Scientist: One target tyrosine sits at the heart of this site, touched by three consecutive residues of our nanobody's CDR3. It belongs to a tetratricopeptide repeat protein from Pseudomonadota.

The target is: MLWLALLASQAAPSSPCQYDRARLLALDQNAFDQDMTGGWRKLEEDGCEAEAADLVRDWRVAHNARDSILFWHEGQLRADLGQTEKAIALFRQSYKSVKQDHGMGWNFYVDGTIAFLRRDHAAFDAAKTKLAALPRPANFTFEGPDGKPVPVKWPLNMNVLEGLSRCWDKSYKIAYACATPLMRIKAPDPK

The starting nanobody is: QWQLVESGGGLVQAGGSLRLSCTASGFTVSKRAMGWYRQTAGNEREWVALINIFGITTYADSVKGRFTISRDNAKNTVYLQMNSLKPEDTAVYYCTAPKGRLEVFVGYLYWGQGTPVTVSS

Modelled complex:
Amino acid sequence: MLWLALLASQAAPSSPCQYDRARLLALDQNAFDQDMTGGWRKLEEDGCEAEAADLVRDWRVAHNARDSILFWHEGQLRADLGQTEKAIALFRQSYKSVKQDHGMGWNFYVDGTIAFLRRDHAAFDAAKTKLAALPRPANFTFEGPDGKPVPVKWPLNMNVLEGLSRCWDKSYKIAYACATPLMRIKAPDPK
Amino acid sequence: QWQLVESGGGLVQAGGSLRLSCTASGFTVSKRAMGWYRQTAGNEREWVALINIFGITTYADSVKGRFTISRDNAKNTVYLQMNSLKPEDTAVYYCTAPKGRLEVFVGYLYWGQGTPVTVSS
């Protein structure tokens, strides 16, 4: 008695994570990293986090780019993927000098994030305390896209550390999403 | 491109209930945080509620226990169930979709046109 088994060798349809690599690597940094509908962010939005992480790495390498924000964004994608050691190494490369930080507490926020990934509650609490103690600059204004001041809670990024604290026992991906946004301005109308 | 359309506002007596709806087009509501803000005449918009991609909800203290945010992924729609309404809940309610990650600074939010809610005493 003969039976026929048809096996579809195709595990999935055409990859939903396909992208034009040459085009994306040719983008300048602002178009690659800051376009909320393009660059690596499109891949992330489509659920293609591994491809997005690799693309950010490849873009940095191809352009010999060393900006803190690129290391940070690649690190976040690695942390979302559970690649904790890679994420920590990248986050360490996102530290700013005192001059670059301008008293905005970026390095304390990085310390807290690394401490979360290391499950080091004491280092996390220390970073959060240092960030909380940071004085608000007297002349600090935060401009919205219309050039007008925006009400922003001080210190910056405390909302994320508070979310990580609330969701301490979760992965970075879940715990990061426990943050509350402090957005109070309207985006420009779409054209 | 991205559009948010609110509905369900109206006039209601104090102690009453309303359910606001927000239908999105140009993006999938399950793939990003969604929220509600409100604005009273002459004031800045204030945050009301948020639901993240994992279904975790957060609320402003003034509405906690009375308001519930939810979403229906099949309809690409977000809801705000408002119970035990008070006159101070009178506002224009806006559905929002945050743009980008949550760090750094207040980013852009995409907003609908708003739906007015009036709570009479």

Numbering runs sequentially along each chain, without an antibody scheme. How are mutants judged?

Colleague: Each effect comes from comparing modelled interfaces, so structures and outcomes alike are computed, not measured. Every mutant is built on the incumbent, the best design so far, and ranked against it.

Scientist: What does R101→M/L109→I do in CDR3?

Colleague: It is predicted to impair binding. R101 normally forms salt bridges with target E44 and D80 and lies against that tyrosine, Y176. Neutral methionine cannot replace those bridges, a plausible cause, though the mutant cannot be placed reliably.

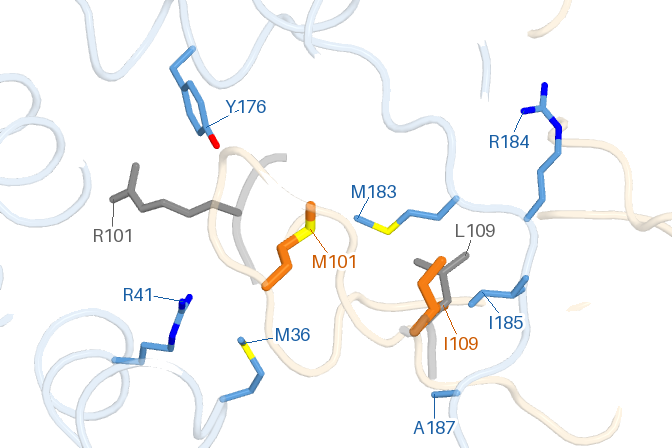
R101→M/L109→I laid onto the earlier pose near target Y176 and A187, with old side chains gray, new ones orange and target residues blue. Dashes in these pictures mark polar contacts in a single prediction; the text follows the consensus of the predictions, so the two can differ.

Scientist: And L109→I alone?

Colleague: Predicted binding is essentially unchanged, so the start remains the incumbent. Isoleucine meets target M183 but loses a backbone hydrogen bond to A187, and its binder neighbors shed some packing. That tolerance points to R101 as the previous mutant's problem.

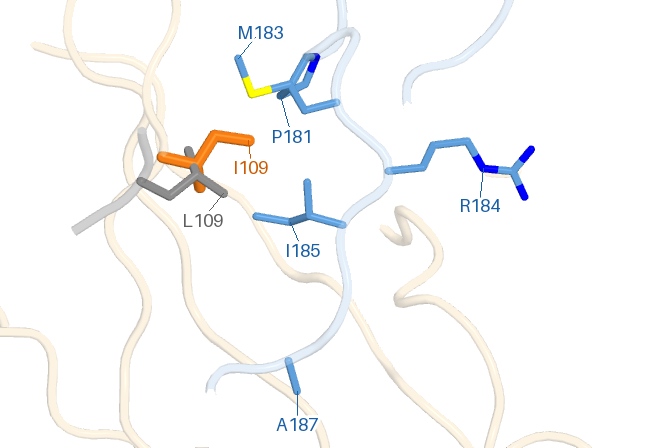
L109→I beside target M183, I185 and A187.

Scientist: What about R101→V/L102→Q/V106→D?

Colleague: The mutant is expected to be a weaker binder. It gives up the arginine's charge and a leucine resting on target Y176, A179 and P181, while V106 only grazes target M183. With the new pose uncertain, no single swap takes the blame.

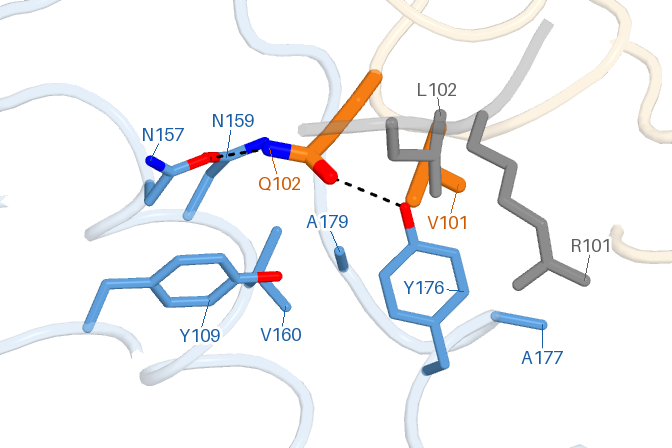
L102→Q and R101→V near target N159, Y176 and A179.

Scientist: How does R32→Y in CDR1 fare?

Colleague: The modelled interface improves, making this the incumbent. A salt bridge to target E45 becomes a hydrogen bond. Tyrosine may reach that glutamate with less flexibility to surrender than arginine.

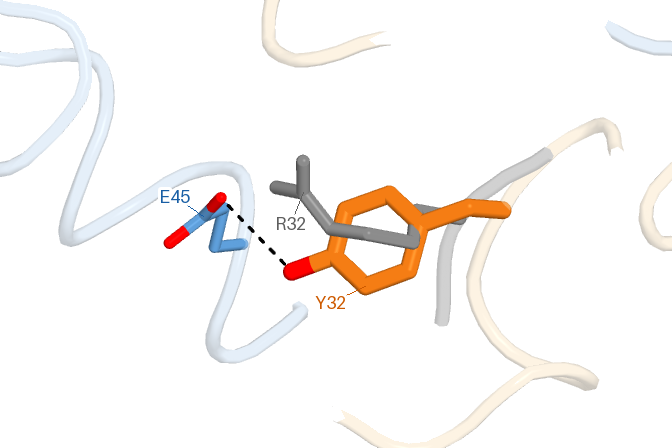
R32→Y beside target E45.

Scientist: And K99→R/R101→S/Y110→E?

Colleague: It is predicted to bind far more weakly. In the incumbent, K99 touches target M36 and T37, and Y110 covers target A187. No dependable pose emerges, but serine cannot supply R101's salt bridges, which probably contributes.

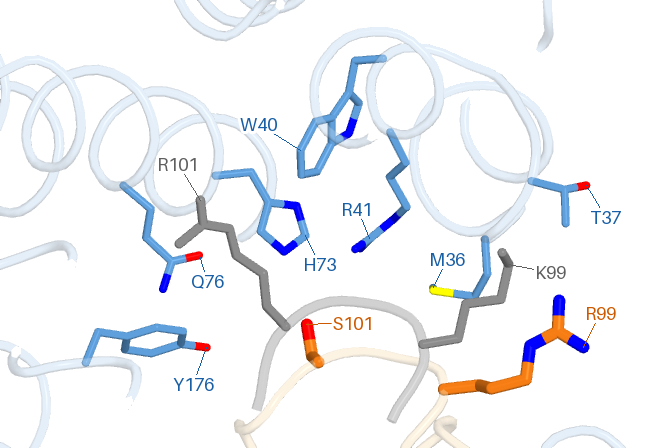
R101→S and K99→R near target M36, T37 and Y176.

Scientist: What happens with G107→Y in CDR3?

Colleague: The swap is computed to be unfavorable. Glycine only brushes target M36, whereas tyrosine meets P181 and M183 and hydrogen-bonds to the L182 backbone. Elsewhere, binder I56 gains target C167 and binder L50 loses P181. The added contacts don't explain the result; perhaps the loop needs glycine's flexibility.

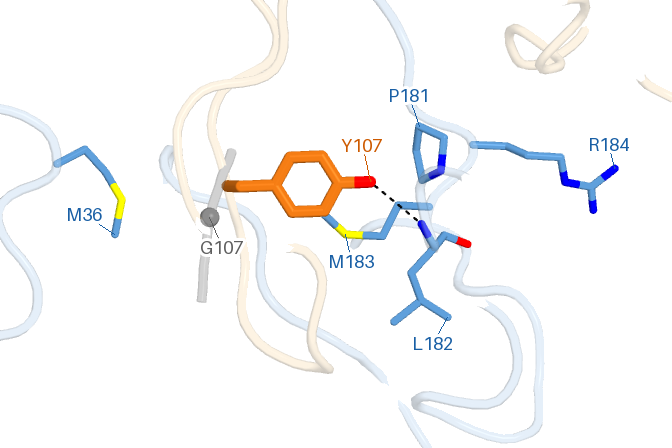
G107→Y beside target P181, L182 and M183.

Scientist: And T58→I/F105→G?

Colleague: This one is predicted to bind much more tightly and becomes the incumbent. In CDR2, isoleucine keeps threonine's contact with target R166 and adds C178. In CDR3, glycine largely abandons phenylalanine's packing against target F142 and L156. Better nonpolar coverage, a less strained loop, or both could be responsible.

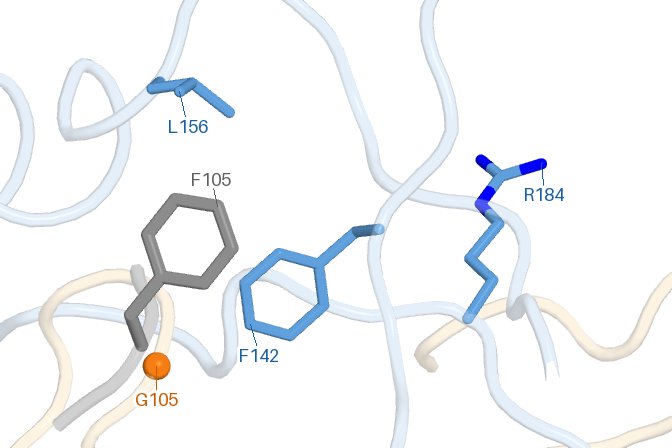
F105→G near target F142 and L156.

Scientist: What does G107→V/Y108→V do?

Colleague: The modelled interface deteriorates. Position 107 skims target M183 either way, while V108 loses tyrosine's contact with target P145 and scarcely reaches M36. Aromatic rings sit well against proline, so that loss may matter, as may stiffening the loop.

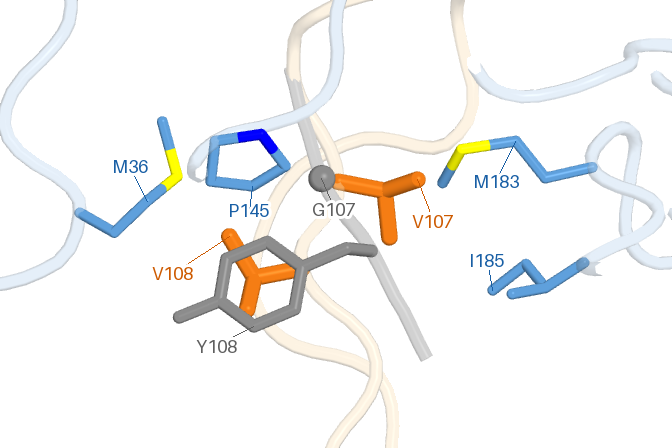
G107→V/Y108→V near target M36, P145 and M183.

Scientist: How about R101→I/V104→I/L109→F?

Colleague: It is expected to be a much weaker binder. I101 touches target M36 in place of the acidic pair, I104 loses a backbone hydrogen bond to target N157, and residue 109 trades target P181 for I185. The pose shifts, and binder L102 loses its backbone bonds to target N159 and Y176, suggesting that CDR3 comes unseated.

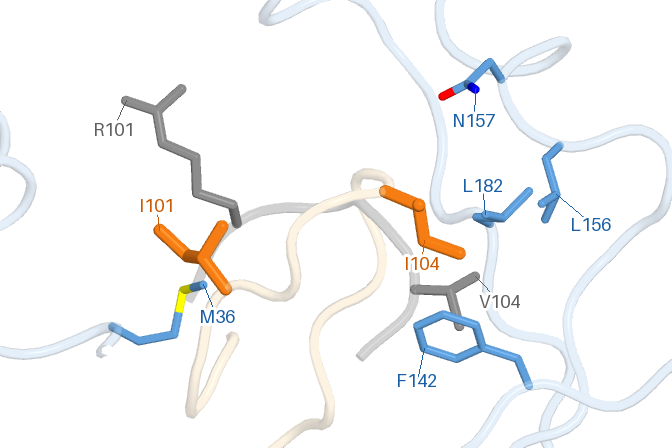
R101→I and V104→I near target M36, F142 and N157, with the old binder laid onto the new pose.

Scientist: And L50→W/R101→H?

Colleague: The pair is computed to be strongly unfavorable. Tryptophan in CDR2 meets target P181 instead of T180. Histidine, shorter than arginine and mostly neutral, loses both salt bridges and merely grazes target M36. That fits the other replacements of R101, though tryptophan's bulk could also hurt.

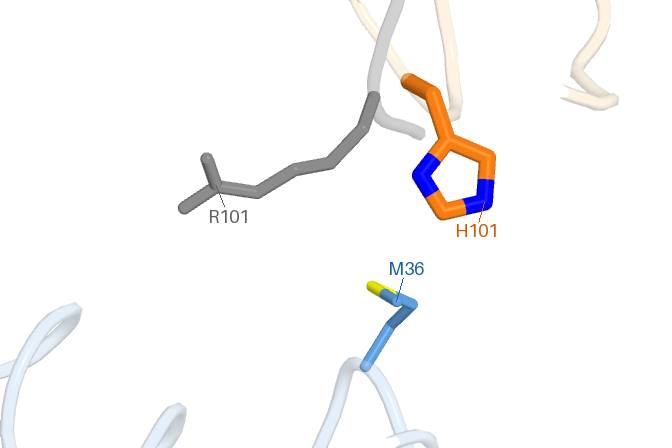
R101→H near target M36, with the old binder laid onto the new pose.

Scientist: What comes of Y32→N/F54→I?

Colleague: It is predicted to impair binding severely. The incumbent's Y32 hydrogen-bonds to target E45, and its F54 in CDR2 spans target K173, I174 and A177. Both replacements are smaller and may fall short, but the mutant's placement is too uncertain to tell.

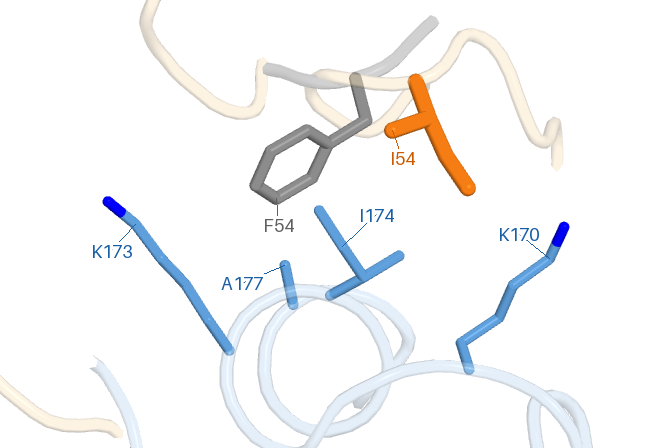
F54→I beside target K173, I174 and A177.

Scientist: And L50→H/I58→R, both in CDR2?

Colleague: The modelled interface deteriorates sharply. Histidine keeps leucine's contact with target T180. Arginine hydrogen-bonds to that threonine but brings its positive charge close to target R166, so repulsion is a likely contributor. The salt bridge from binder framework E44 to target R184 also disappears.

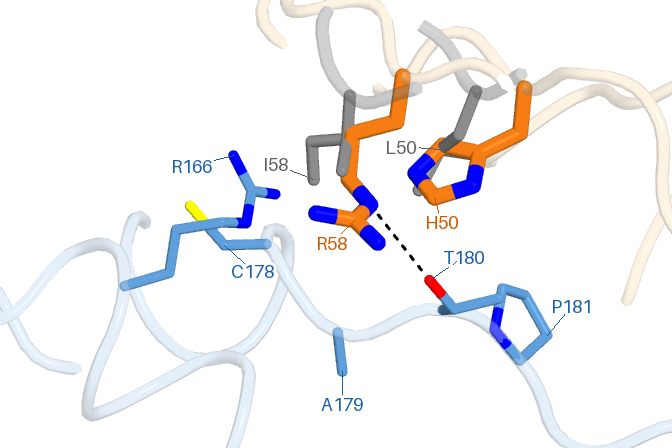
L50→H/I58→R near target R166, C178 and T180.

Scientist: What about P98→N/L102→F/Y108→W?

Colleague: That is expected to be a stronger binder, and it takes over as incumbent. F102 keeps its backbone hydrogen bonds and extends its packing to target T180 and P181. W108 retains target P145 and adds M36, A187 and P188. N98 hardly touches target P181, where proline has no steady partner. Broader rings plausibly suit these proline-rich surfaces, though no swap is isolated.

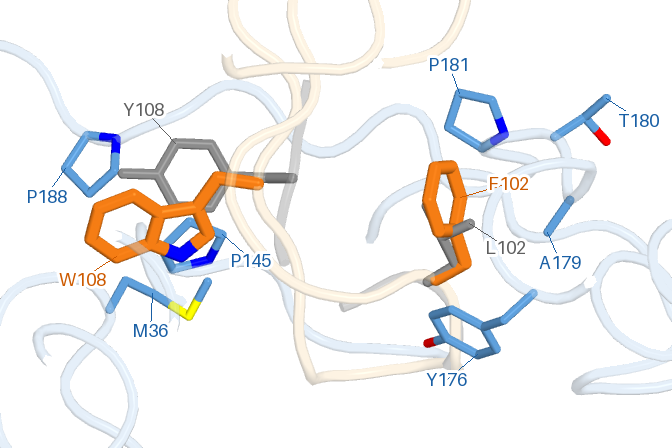
L102→F and Y108→W among target P145, Y176, P181 and P188.

Scientist: How does Y32→N/L50→F compare?

Colleague: It is predicted to bind more weakly. Position 50 contacts target P181 with either side chain, but asparagine loses tyrosine's packing against target E45. Shorter reach at 32 is the more visible explanation.

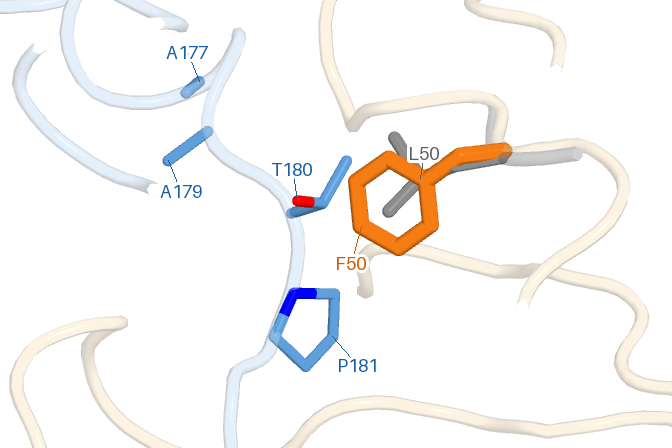
L50→F beside target T180 and P181.

Scientist: And N52→S/F54→I/Y110→R?

Colleague: The combination is computed to be highly unfavorable. It removes the asparagine that hydrogen-bonds to target A177's backbone, the neighboring F54 ring, and the tyrosine on target A187. New contacts cannot be trusted here, but both mutants carrying I54 fare badly, hinting that this ring matters.

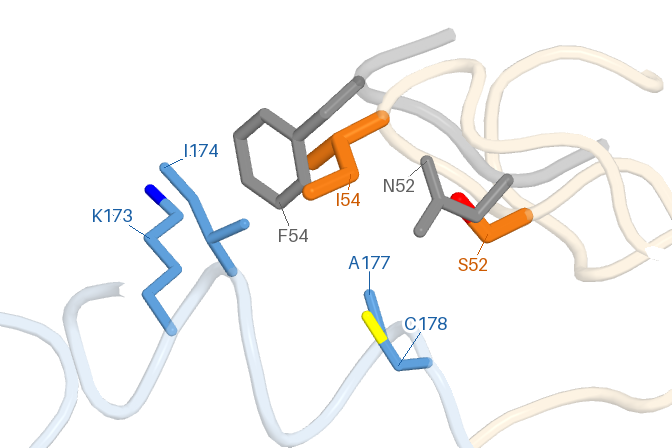
F54→I and N52→S near target K173, I174 and A177.

Scientist: What does G100→S do in CDR3?

Colleague: It is predicted to impair binding. Glycine just brushes target M36, while serine hydrogen-bonds to target R41. The pose shifts, however, and despite some new packing two salt bridges break: binder E44 to target R184, and binder K99 to target E45. The new bond seems not to repay that disturbance.

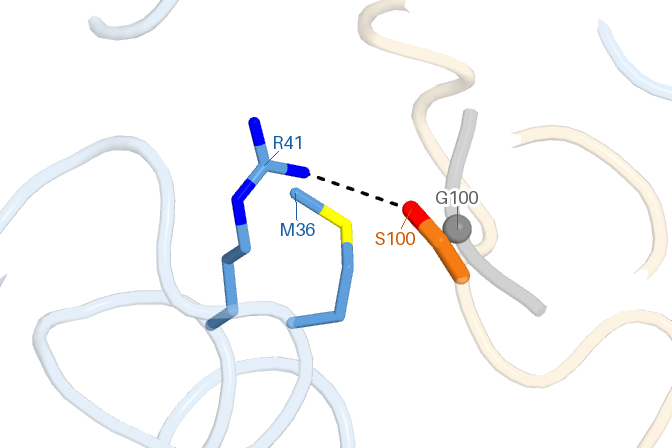
G100→S near target M36 and R41.

Scientist: And Y110→T?

Colleague: The modelled interface deteriorates. Threonine loses tyrosine's contact with target A187. Although binder W47 gains target P181, binder Y37 and R45 lose contacts with target R184, and binder V104 loses its backbone bond to target N157. The ring may help seat the surrounding interface.

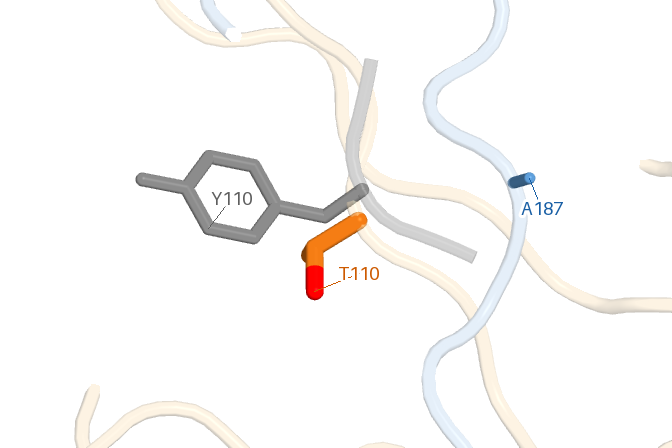
Y110→T beside target A187.

Scientist: Which design ranks highest overall?

Colleague: The one carrying R32→Y/T58→I/P98→N/L102→F/F105→G/Y108→W. It is predicted to bind much more tightly than the start, with a confidently modelled interface.

Its sequence is: QWQLVESGGGLVQAGGSLRLSCTASGFTVSKYAMGWYRQTAGNEREWVALINIFGITIYADSVKGRFTISRDNAKNTVYLQMNSLKPEDTAVYYCTANKGRFEVGVGWLYWGQGTPVTVSS

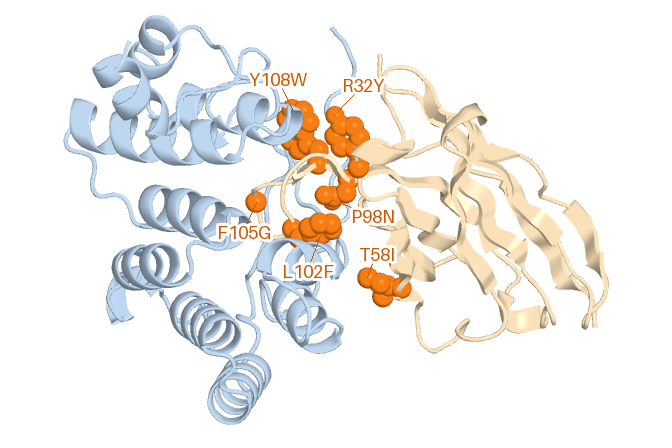
The whole complex, with the target pale blue, the binder pale orange and side chains differing from the start as orange spheres.

Scientist: So what does this target want from a binder?

Colleague: The predictions favor a CDR3 anchored around target Y176. Binder R101 supplies a long, positive side chain for target E44 and D80, and F102 adds packing and backbone hydrogen bonds. Binder E103, never varied, hydrogen-bonds to target W72, Q76, Y109 and Y176.

Around that core, they favor aromatic rings at binder 32, 54, 108 and 110, and nonpolar I58 together with glycine at 105, although several of these preferences rest on combined swaps. Binder N52 holds target A177, while the framework engages target R184.

They disfavor mutants that replace R101, put positive charge beside target R166, shrink those rings, or add side chains at binder G100 and G107, even when doing so creates a hydrogen bond.